# Fitting a minibinder to a KGK family protein from Planktothrix

A lysine stands out on one helix of this Planktothrix KGK family protein, carrying a positive charge beside an oily patch of methionine, leucine and valine. Its long stem offers a binder something to lean on, while its tip invites a polar partner.

Target sequence: MSELFVKLEQDDDIVMLGKDTFTVSRLKELVDENMKSKLFAYNNVIANTNFAVVDFLCRNLKITDKSIELNLEEFRLVFPLDGIDCQLLKLESRYWISGKIRFQVNADYKRDDLNTRKKIVNIELEFAPDEIISNETQEQKNANSNENLDEIRAKLNQINAL

Starting minibinder, 89 residues: SNLTPAEIKAEIIDLIFDVFNELLAAAKAAGFAEDKKQILIDEAVQKLKDRAQGRMSDAELQRVKNMYQIVVDFIDEFGGNFYFEMIPR

This is the structural model for those sequences.
Amino acid sequence: MSELFVKLEQDDDIVMLGKDTFTVSRLKELVDENMKSKLFAYNNVIANTNFAVVDFLCRNLKITDKSIELNLEEFRLVFPLDGIDCQLLKLESRYWISGKIRFQVNADYKRDDLNTRKKIVNIELEFAPDEIISNETQEQKNANSNENLDEIRAKLNQINAL
Amino acid sequence: SNLTPAEIKAEIIDLIFDVFNELLAAAKAAGFAEDKKQILIDEAVQKLKDRAQGRMSDAELQRVKNMYQIVVDFIDEFGGNFYFEMIPR
């Protein structure tokens, strides 16, 4: 099933997680804000430094006074890897498609044309349909997705709370 | 016959990421249990020290340990159901 995850390209498509509905763009926004709040939070507990987590993940770390700089310019995170149950309504569709959704976070620390370093976080949503589904089966699956929603909300809330 | 400074730097960087990937796999297999997480980080730093063959000082190893700790703690929030990759460029 992981090879069946495809990127959701239409920002106006609707994802239903239990009884809550979101546009693709709104889910991207929520994940983006959550990840940025964690990545850009300063971590001065370790080594008495004022670095954000993203500075360790996407930035040169000087690991010697003289000779070795670690270039941590990019990371990729996909979660939950197996996906979480959801329903998808594409703008062109008349019915909900049962499947699983997951999030892909790509973070990059690039220099712009003015040689100013920028921290760029990109969020993608990926969807894997459960199967070719009749309308009757679709209605039954909608009833079961609410419990899976608690898991994704918990992960989003955990990211926001930390 | 000896490696140039640039080649030594590249080898050390590769070792740091190779050992990190081993650490992440082990921590994931241990469920990020707090008592095992610290043991695995300490073992990873020792493994890096051994593989670096005297080319990393204790201060350099401590800075890498700090990086491993911060990244593992960030990843821990996703439990065992994730894919994560650091991409050096």

Every structure and binding change here is computed, not measured.

In the starting design, the binder's helix 3 lies across the oily patch and forms a salt bridge with that target lysine, K38. Helix 1 rests against target I68, L70 and L72. A short binder strand and the loop after it make backbone hydrogen bonds with target E74, R76 and V78. Each variant is built from, and compared with, the best design so far, called the parent. All swaps are in the binder.

## 1. E85D

E85D shortens a glutamate in the binder's strand, where the backbone hydrogen bonds to that of target R76. The predicted verdict is that binding holds steady, and the parent stays.

D85 makes the same bond. That probably explains the tie, since a link between backbones depends little on side-chain length.

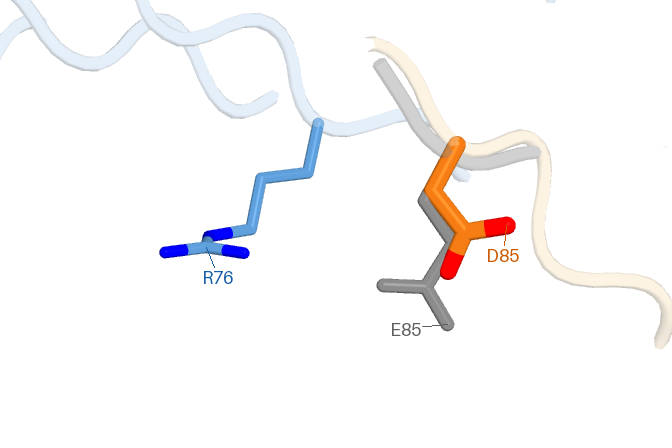
E85D beside target R76, with the old side chain in gray, the new one in orange and the target in blue. Here and below, any dashes link polar atoms that lie close in one sampled model; the discussion ignores those that don't recur across predictions.

## 2. E60N and F78I

Both swaps fall in helix 3, where E60 touches target I63 and T64, and F78 nestles against target M35, L77 and F79. Their predicted effect on binding is detrimental, and neither is kept.

The variant cannot be placed reliably on the target, so its contacts are unknown. Isoleucine may cover the oily patch less well than a ring, but E60N could share the blame.

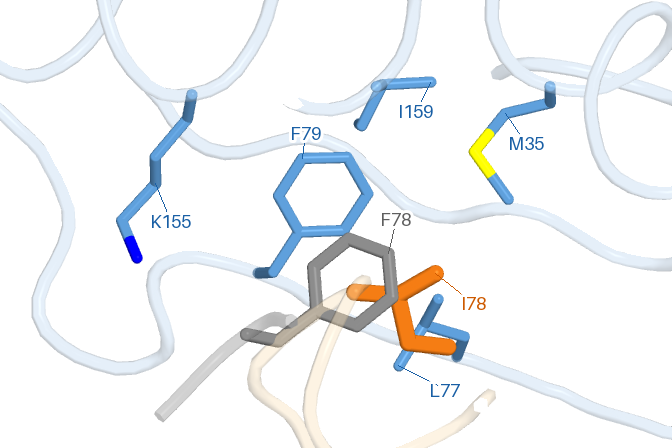
F78I laid onto the parent's pose, with target M35, L77, F79, K155 and I159.

## 3. I70F and E77K

In helix 3, I70F enlarges a residue touching target I46 and F56, while E77K reverses the charge paired with target K38. The model returns essentially unaltered binding, so the parent stands.

F70 now meets target V53, and K77 finds no lasting partner, as expected of like charges. The binder also shifts: helix 1 gives up contacts with target I68, L70 and L72, and its K9 hydrogen bonds to target T49 and the backbone of A47. These gains may offset the losses.

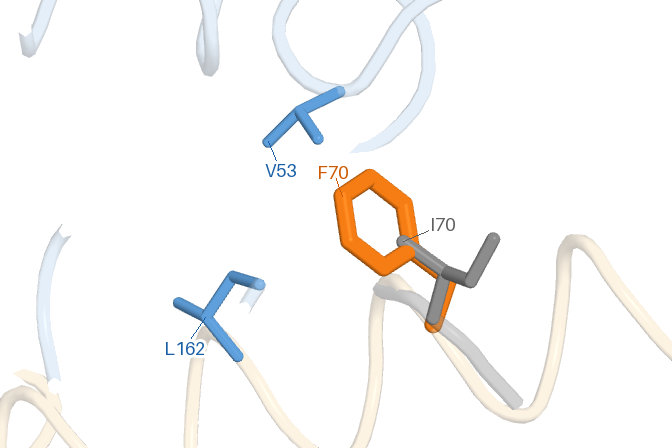
I70F with target V53 and L162, the parent laid onto the new pose.

## 4. E60R and F74Y

E60R replaces the helix 3 glutamate beside target I63 and T64. F74Y adds a hydroxyl to a ring surrounded by target M35, L39, V53, L57 and L77. Given these swaps, the binder is predicted to bind much as before, and they are set aside.

R60 only grazes target V45, I46 and A47, while Y74 sits against target M35, K38, L39 and V53. Helix 1 again moves toward target A47 and T49. Tyrosine may be tolerated because it keeps a ring on the patch.

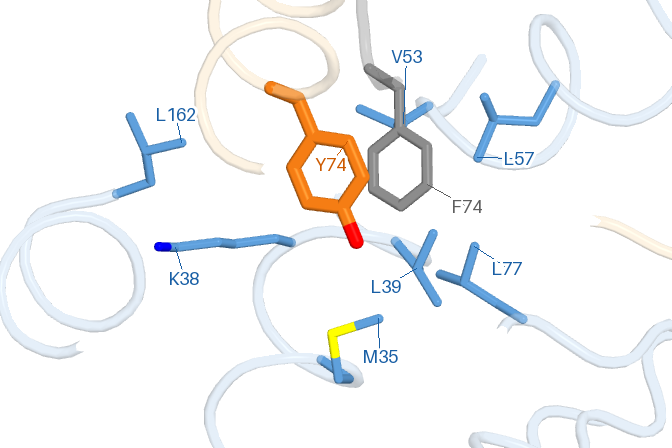
F74Y among target M35, K38, L39, V53, L57 and L77.

## 5. F82G and R89Y

F82G removes a loop side chain that rests on target L77. R89Y replaces the binder's last residue, which touches target E73 and forms a salt bridge with E74. This variant is predicted to bind far more tightly than the parent, and takes its place.

The new residues' contacts do not explain the gain: G82 merely brushes target V78 and L81, and Y89 holds nothing steadily. Helix 1 shifts, with K9 bonding to target A47 and T49, and I13 meeting target F51. Glycine's flexibility might let the helices and strand settle together. However, similar shifts brought no gain earlier, and neither swap is tested alone.

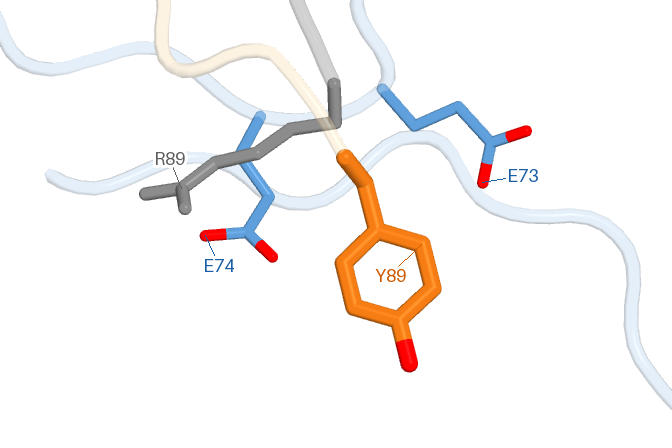
R89Y with target E73 and E74.

## 6. F17M and P88F

F17M replaces a helix 1 ring that now lies against target F51, D55, F56 and R59. P88F enlarges a loop residue that skims target L72. Against the parent, the computed outcome is a large loss, and both are dropped.

M17 has no stable contact, while F88 reaches target L70 and L72. Helix 1 slides back toward target I68 and L70, breaking the hydrogen bonds of binder K9. The lost ring may have anchored the helix, or the added ring may favor the older pose.

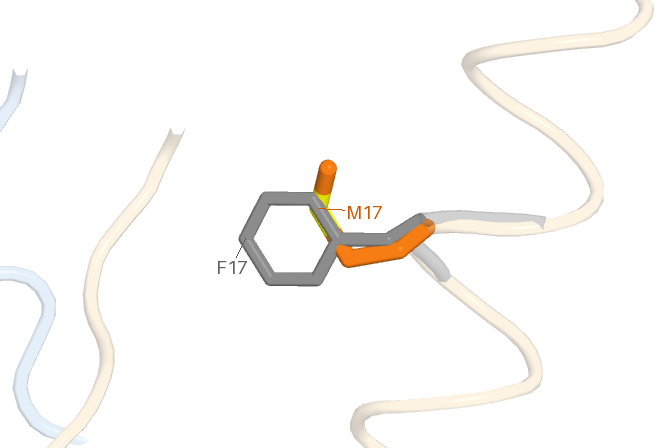
F17M, the parent laid onto the new pose, with no target residue near enough to draw.

## 7. F84L

F84L trims a strand residue in contact with target L57, F75 and L77. The verdict is improved predicted binding, and this becomes the parent.

L84 keeps target F75 and L77 but lets go of L57, while binder M67 picks up target F51. As the only swap, F84L earns the credit. A smaller hydrophobic side chain plausibly fits better here and lets helix 3 settle.

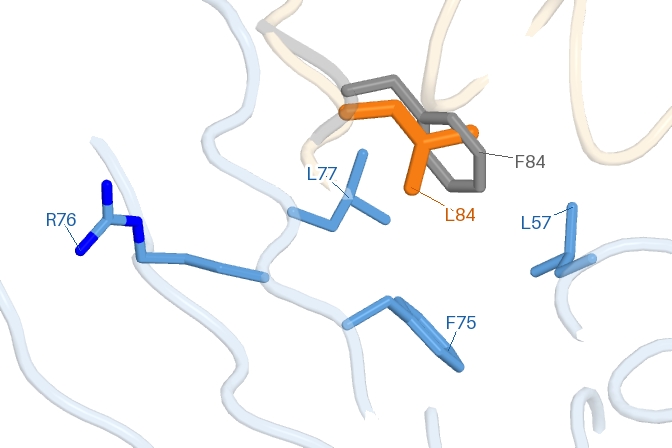
F84L with target L57, F75, R76 and L77.

## 8. I16F and G82F

I16F enlarges a helix 1 residue touching target F56. G82F restores the loop's ring where glycine lightly brushes target V78, F79 and L81. The modelled effect on binding is strongly detrimental, so the parent remains.

F16 spreads over target V45, I46, F51 and F56, and F82 regains target L77. Yet binder K9, I13 and E60 all lose hold of target I46. F16 may crowd out its neighbors, or F82 may restrict the loop, which would agree with variant 5.

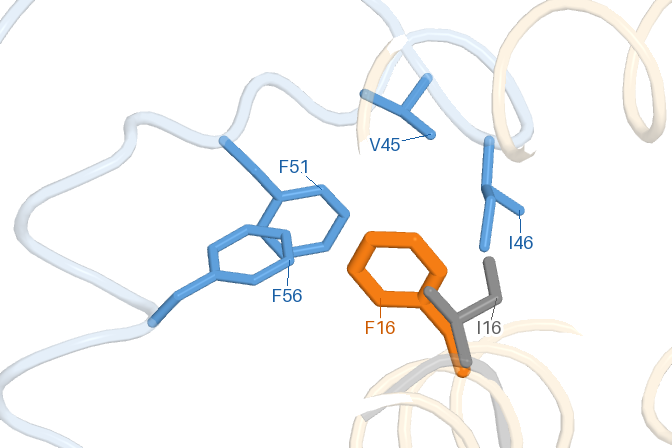
I16F with target V45, I46, F51 and F56, the parent laid onto the new pose.

## 9. F17A and R63N

F17A removes the ring lying against target F51, D55 and F56. R63N shortens a helix 3 arginine that hydrogen bonds to target N44 and the backbone of V45. The model returns severely impaired binding, and the pair is discarded.

A17 makes no persistent contact, and N63 ends up against target F56. Helix 1 again retreats toward target I68 and L70. The resemblance to variant 6 suggests that the ring at 17 holds this helix in place, though losing the arginine's bonds may also hurt.

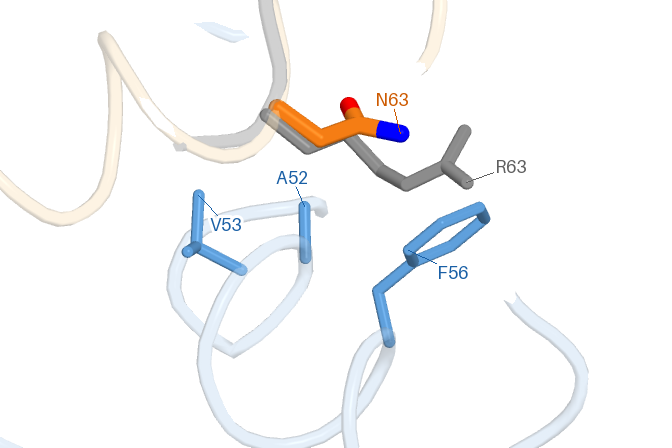
R63N with target A52, V53 and F56, the parent laid onto the new pose.

## 10. M67I and L84M

M67I alters a helix 3 residue that reaches target N43, V45, F51, A52, V53 and F56. L84M changes the strand leucine beside target F75 and L77. With these swaps, the binder is expected to bind about as well as the parent, which is retained.

I67 keeps only target F56, and M84 only target L77. The contacts do not explain why so little changes, although both positions do stay hydrophobic.

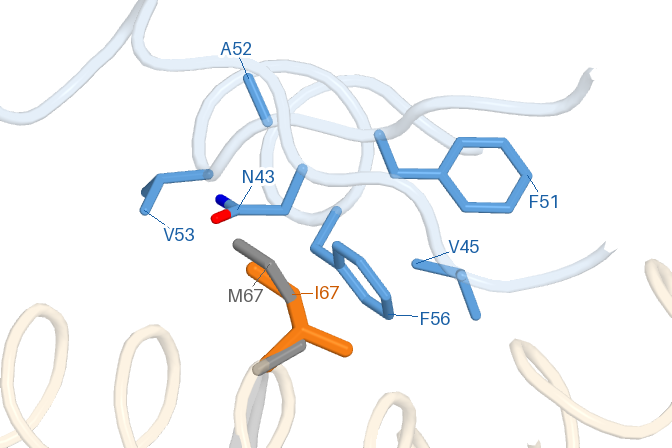
M67I with target N43, V45, F51, A52, V53 and F56.

## 11. N21P and F78Y

N21P replaces a helix 1 asparagine hydrogen bonded to target R59. F78Y adds a hydroxyl to the ring against target M35, K38, L77 and F79. Binding is predicted to be tighter than the parent's, and both swaps carry forward.

Y78 keeps the ring's contacts and adds hydrogen bonds to target N34 and K38. P21 loses the bond to target R59 and only just reaches N60. Tyrosine suits an oily patch with a polar rim, making it the likelier contributor, but its effect cannot be separated from the proline's.

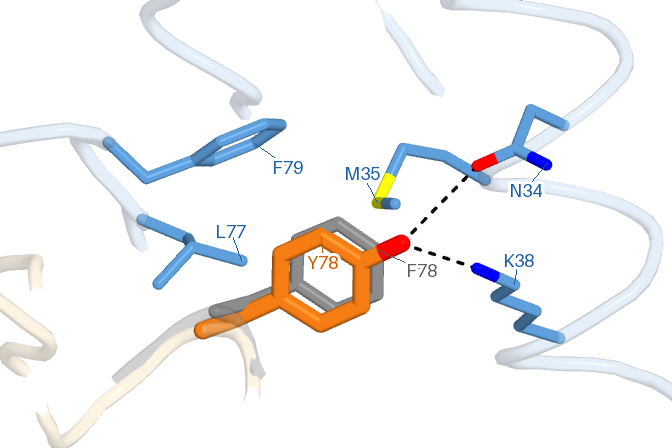
F78Y with target N34, M35, K38, L77 and F79.

## 12. F74I

F74I replaces the helix 3 ring seated among target M35, K38, L39, V53 and L77. Relative to the parent, the predicted outcome is a large loss, and the swap is rejected.

I74 reaches only target K38 and V53, and binder M67 loses target F51. Isoleucine is hydrophobic but apparently too short to fill this space. With tyrosine tolerated in variant 4, the position seems to want a large ring.

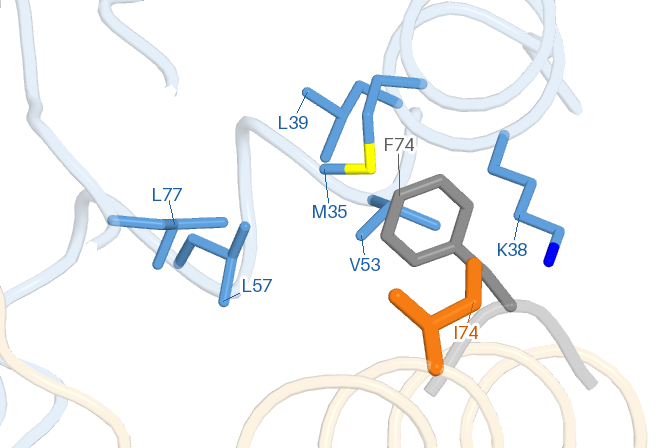
F74I with target M35, K38, L39, V53, L57 and L77.

## 13. F17Y and I87M

F17Y modifies the ring against target F51, D55, F56 and R59. I87M changes a loop residue that touches target F75 and R76 and shares a backbone hydrogen bond with E74. The computed verdict is steady binding, and the parent is unchanged.

Y17 keeps the same partners, while M87 preserves its contacts and also leans on target E74. The tie fits the idea that the ring matters at 17 and the backbone at 87.

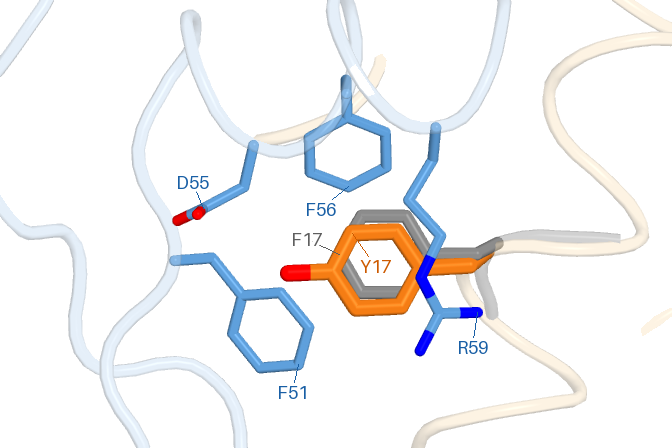
F17Y with target F51, D55, F56 and R59.

## 14. L84I and M86G

In the strand, L84I reshapes the side chain beside target F75 and L77, and M86G removes one touching target C58, L61, L72 and F75. The predicted effect on binding is neutral, and neither is adopted.

I84 retains target L77, while G86 makes only glancing contact with target L72, E74 and F75. Backbone pairing may hold the strand well enough to make the methionine dispensable.

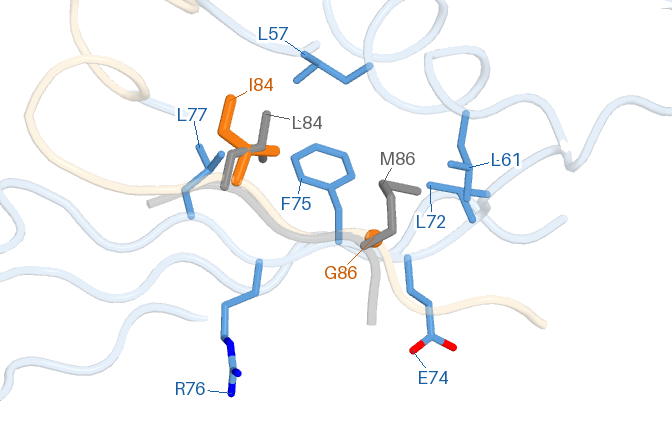
L84I and M86G with target L57, L61, L72, E74, F75, R76 and L77.

## 15. F17E and Y68W

F17E puts an acid in place of the ring against target F51, D55, F56 and R59. Y68W enlarges a helix 3 residue that also touches target F56. The model returns greatly impaired binding, and the parent stays.

No trustworthy pose emerges. Glutamate would plausibly sit poorly against the target's rings and acidic D55, consistent with the other losses of the ring at 17. The bulky tryptophan could contribute too.

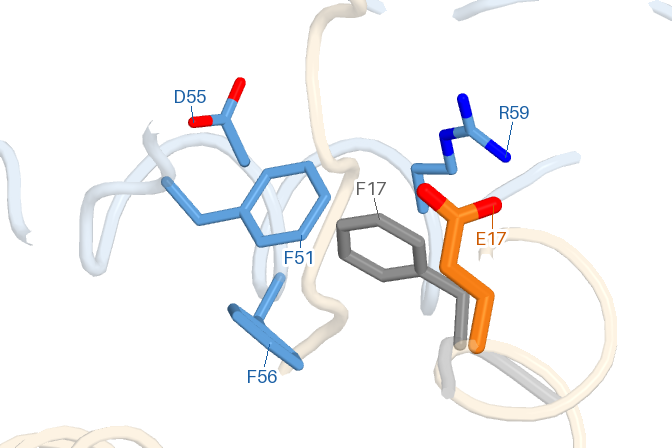
F17E laid onto the parent's pose, with target F51, D55, F56 and R59.

## The resulting design

The best design overall is variant 11, which carries N21P, F78Y, F82G, F84L and R89Y. It is predicted to bind far better than the start, with a confidently modelled interface.

Final sequence: SNLTPAEIKAEIIDLIFDVFPELLAAAKAAGFAEDKKQILIDEAVQKLKDRAQGRMSDAELQRVKNMYQIVVDFIDEYGGNGYLEMIPY

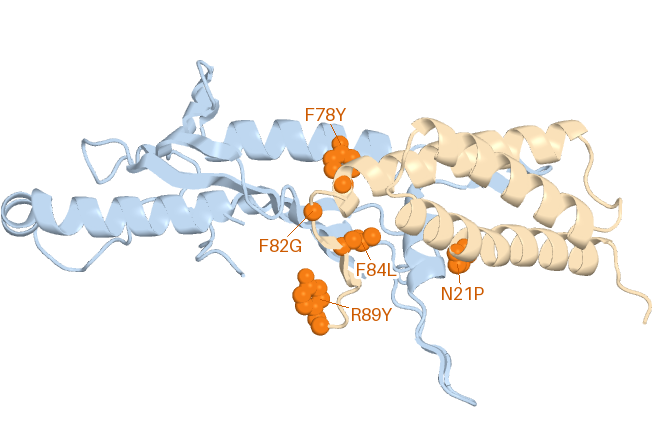
The final complex, with the target in pale blue, the binder in pale orange and the side chains that differ from the start as orange spheres.

## What this target wants

The predictions favor aromatic rings at binder positions 74 and 17. F74 fills the patch around target M35, L39, V53 and L77, and has the clearest evidence. Phenylalanine or tyrosine at 17 covers target F51 and F56, in a pose where binder K9 bonds to target A47 and T49. Every variant lacking that ring fares far worse, though each carries a second swap.

At binder position 78, the favored design has a tyrosine that joins hydrophobic contact to hydrogen bonds with target N34 and K38. Binder residues 83, 85 and 87 pair through their backbones with the target's strand. At 84, leucine is preferred to phenylalanine, with methionine and isoleucine apparently acceptable. Binder positions 67 and 86 look more forgiving than their broad contacts suggest.

The predictions argue against replacing the rings at 17, 74 or, less certainly, 78 with nonaromatic side chains, even oily ones. They also disfavor adding bulk at 16 and 82 together, and support keeping glycine in the loop that leads into the strand.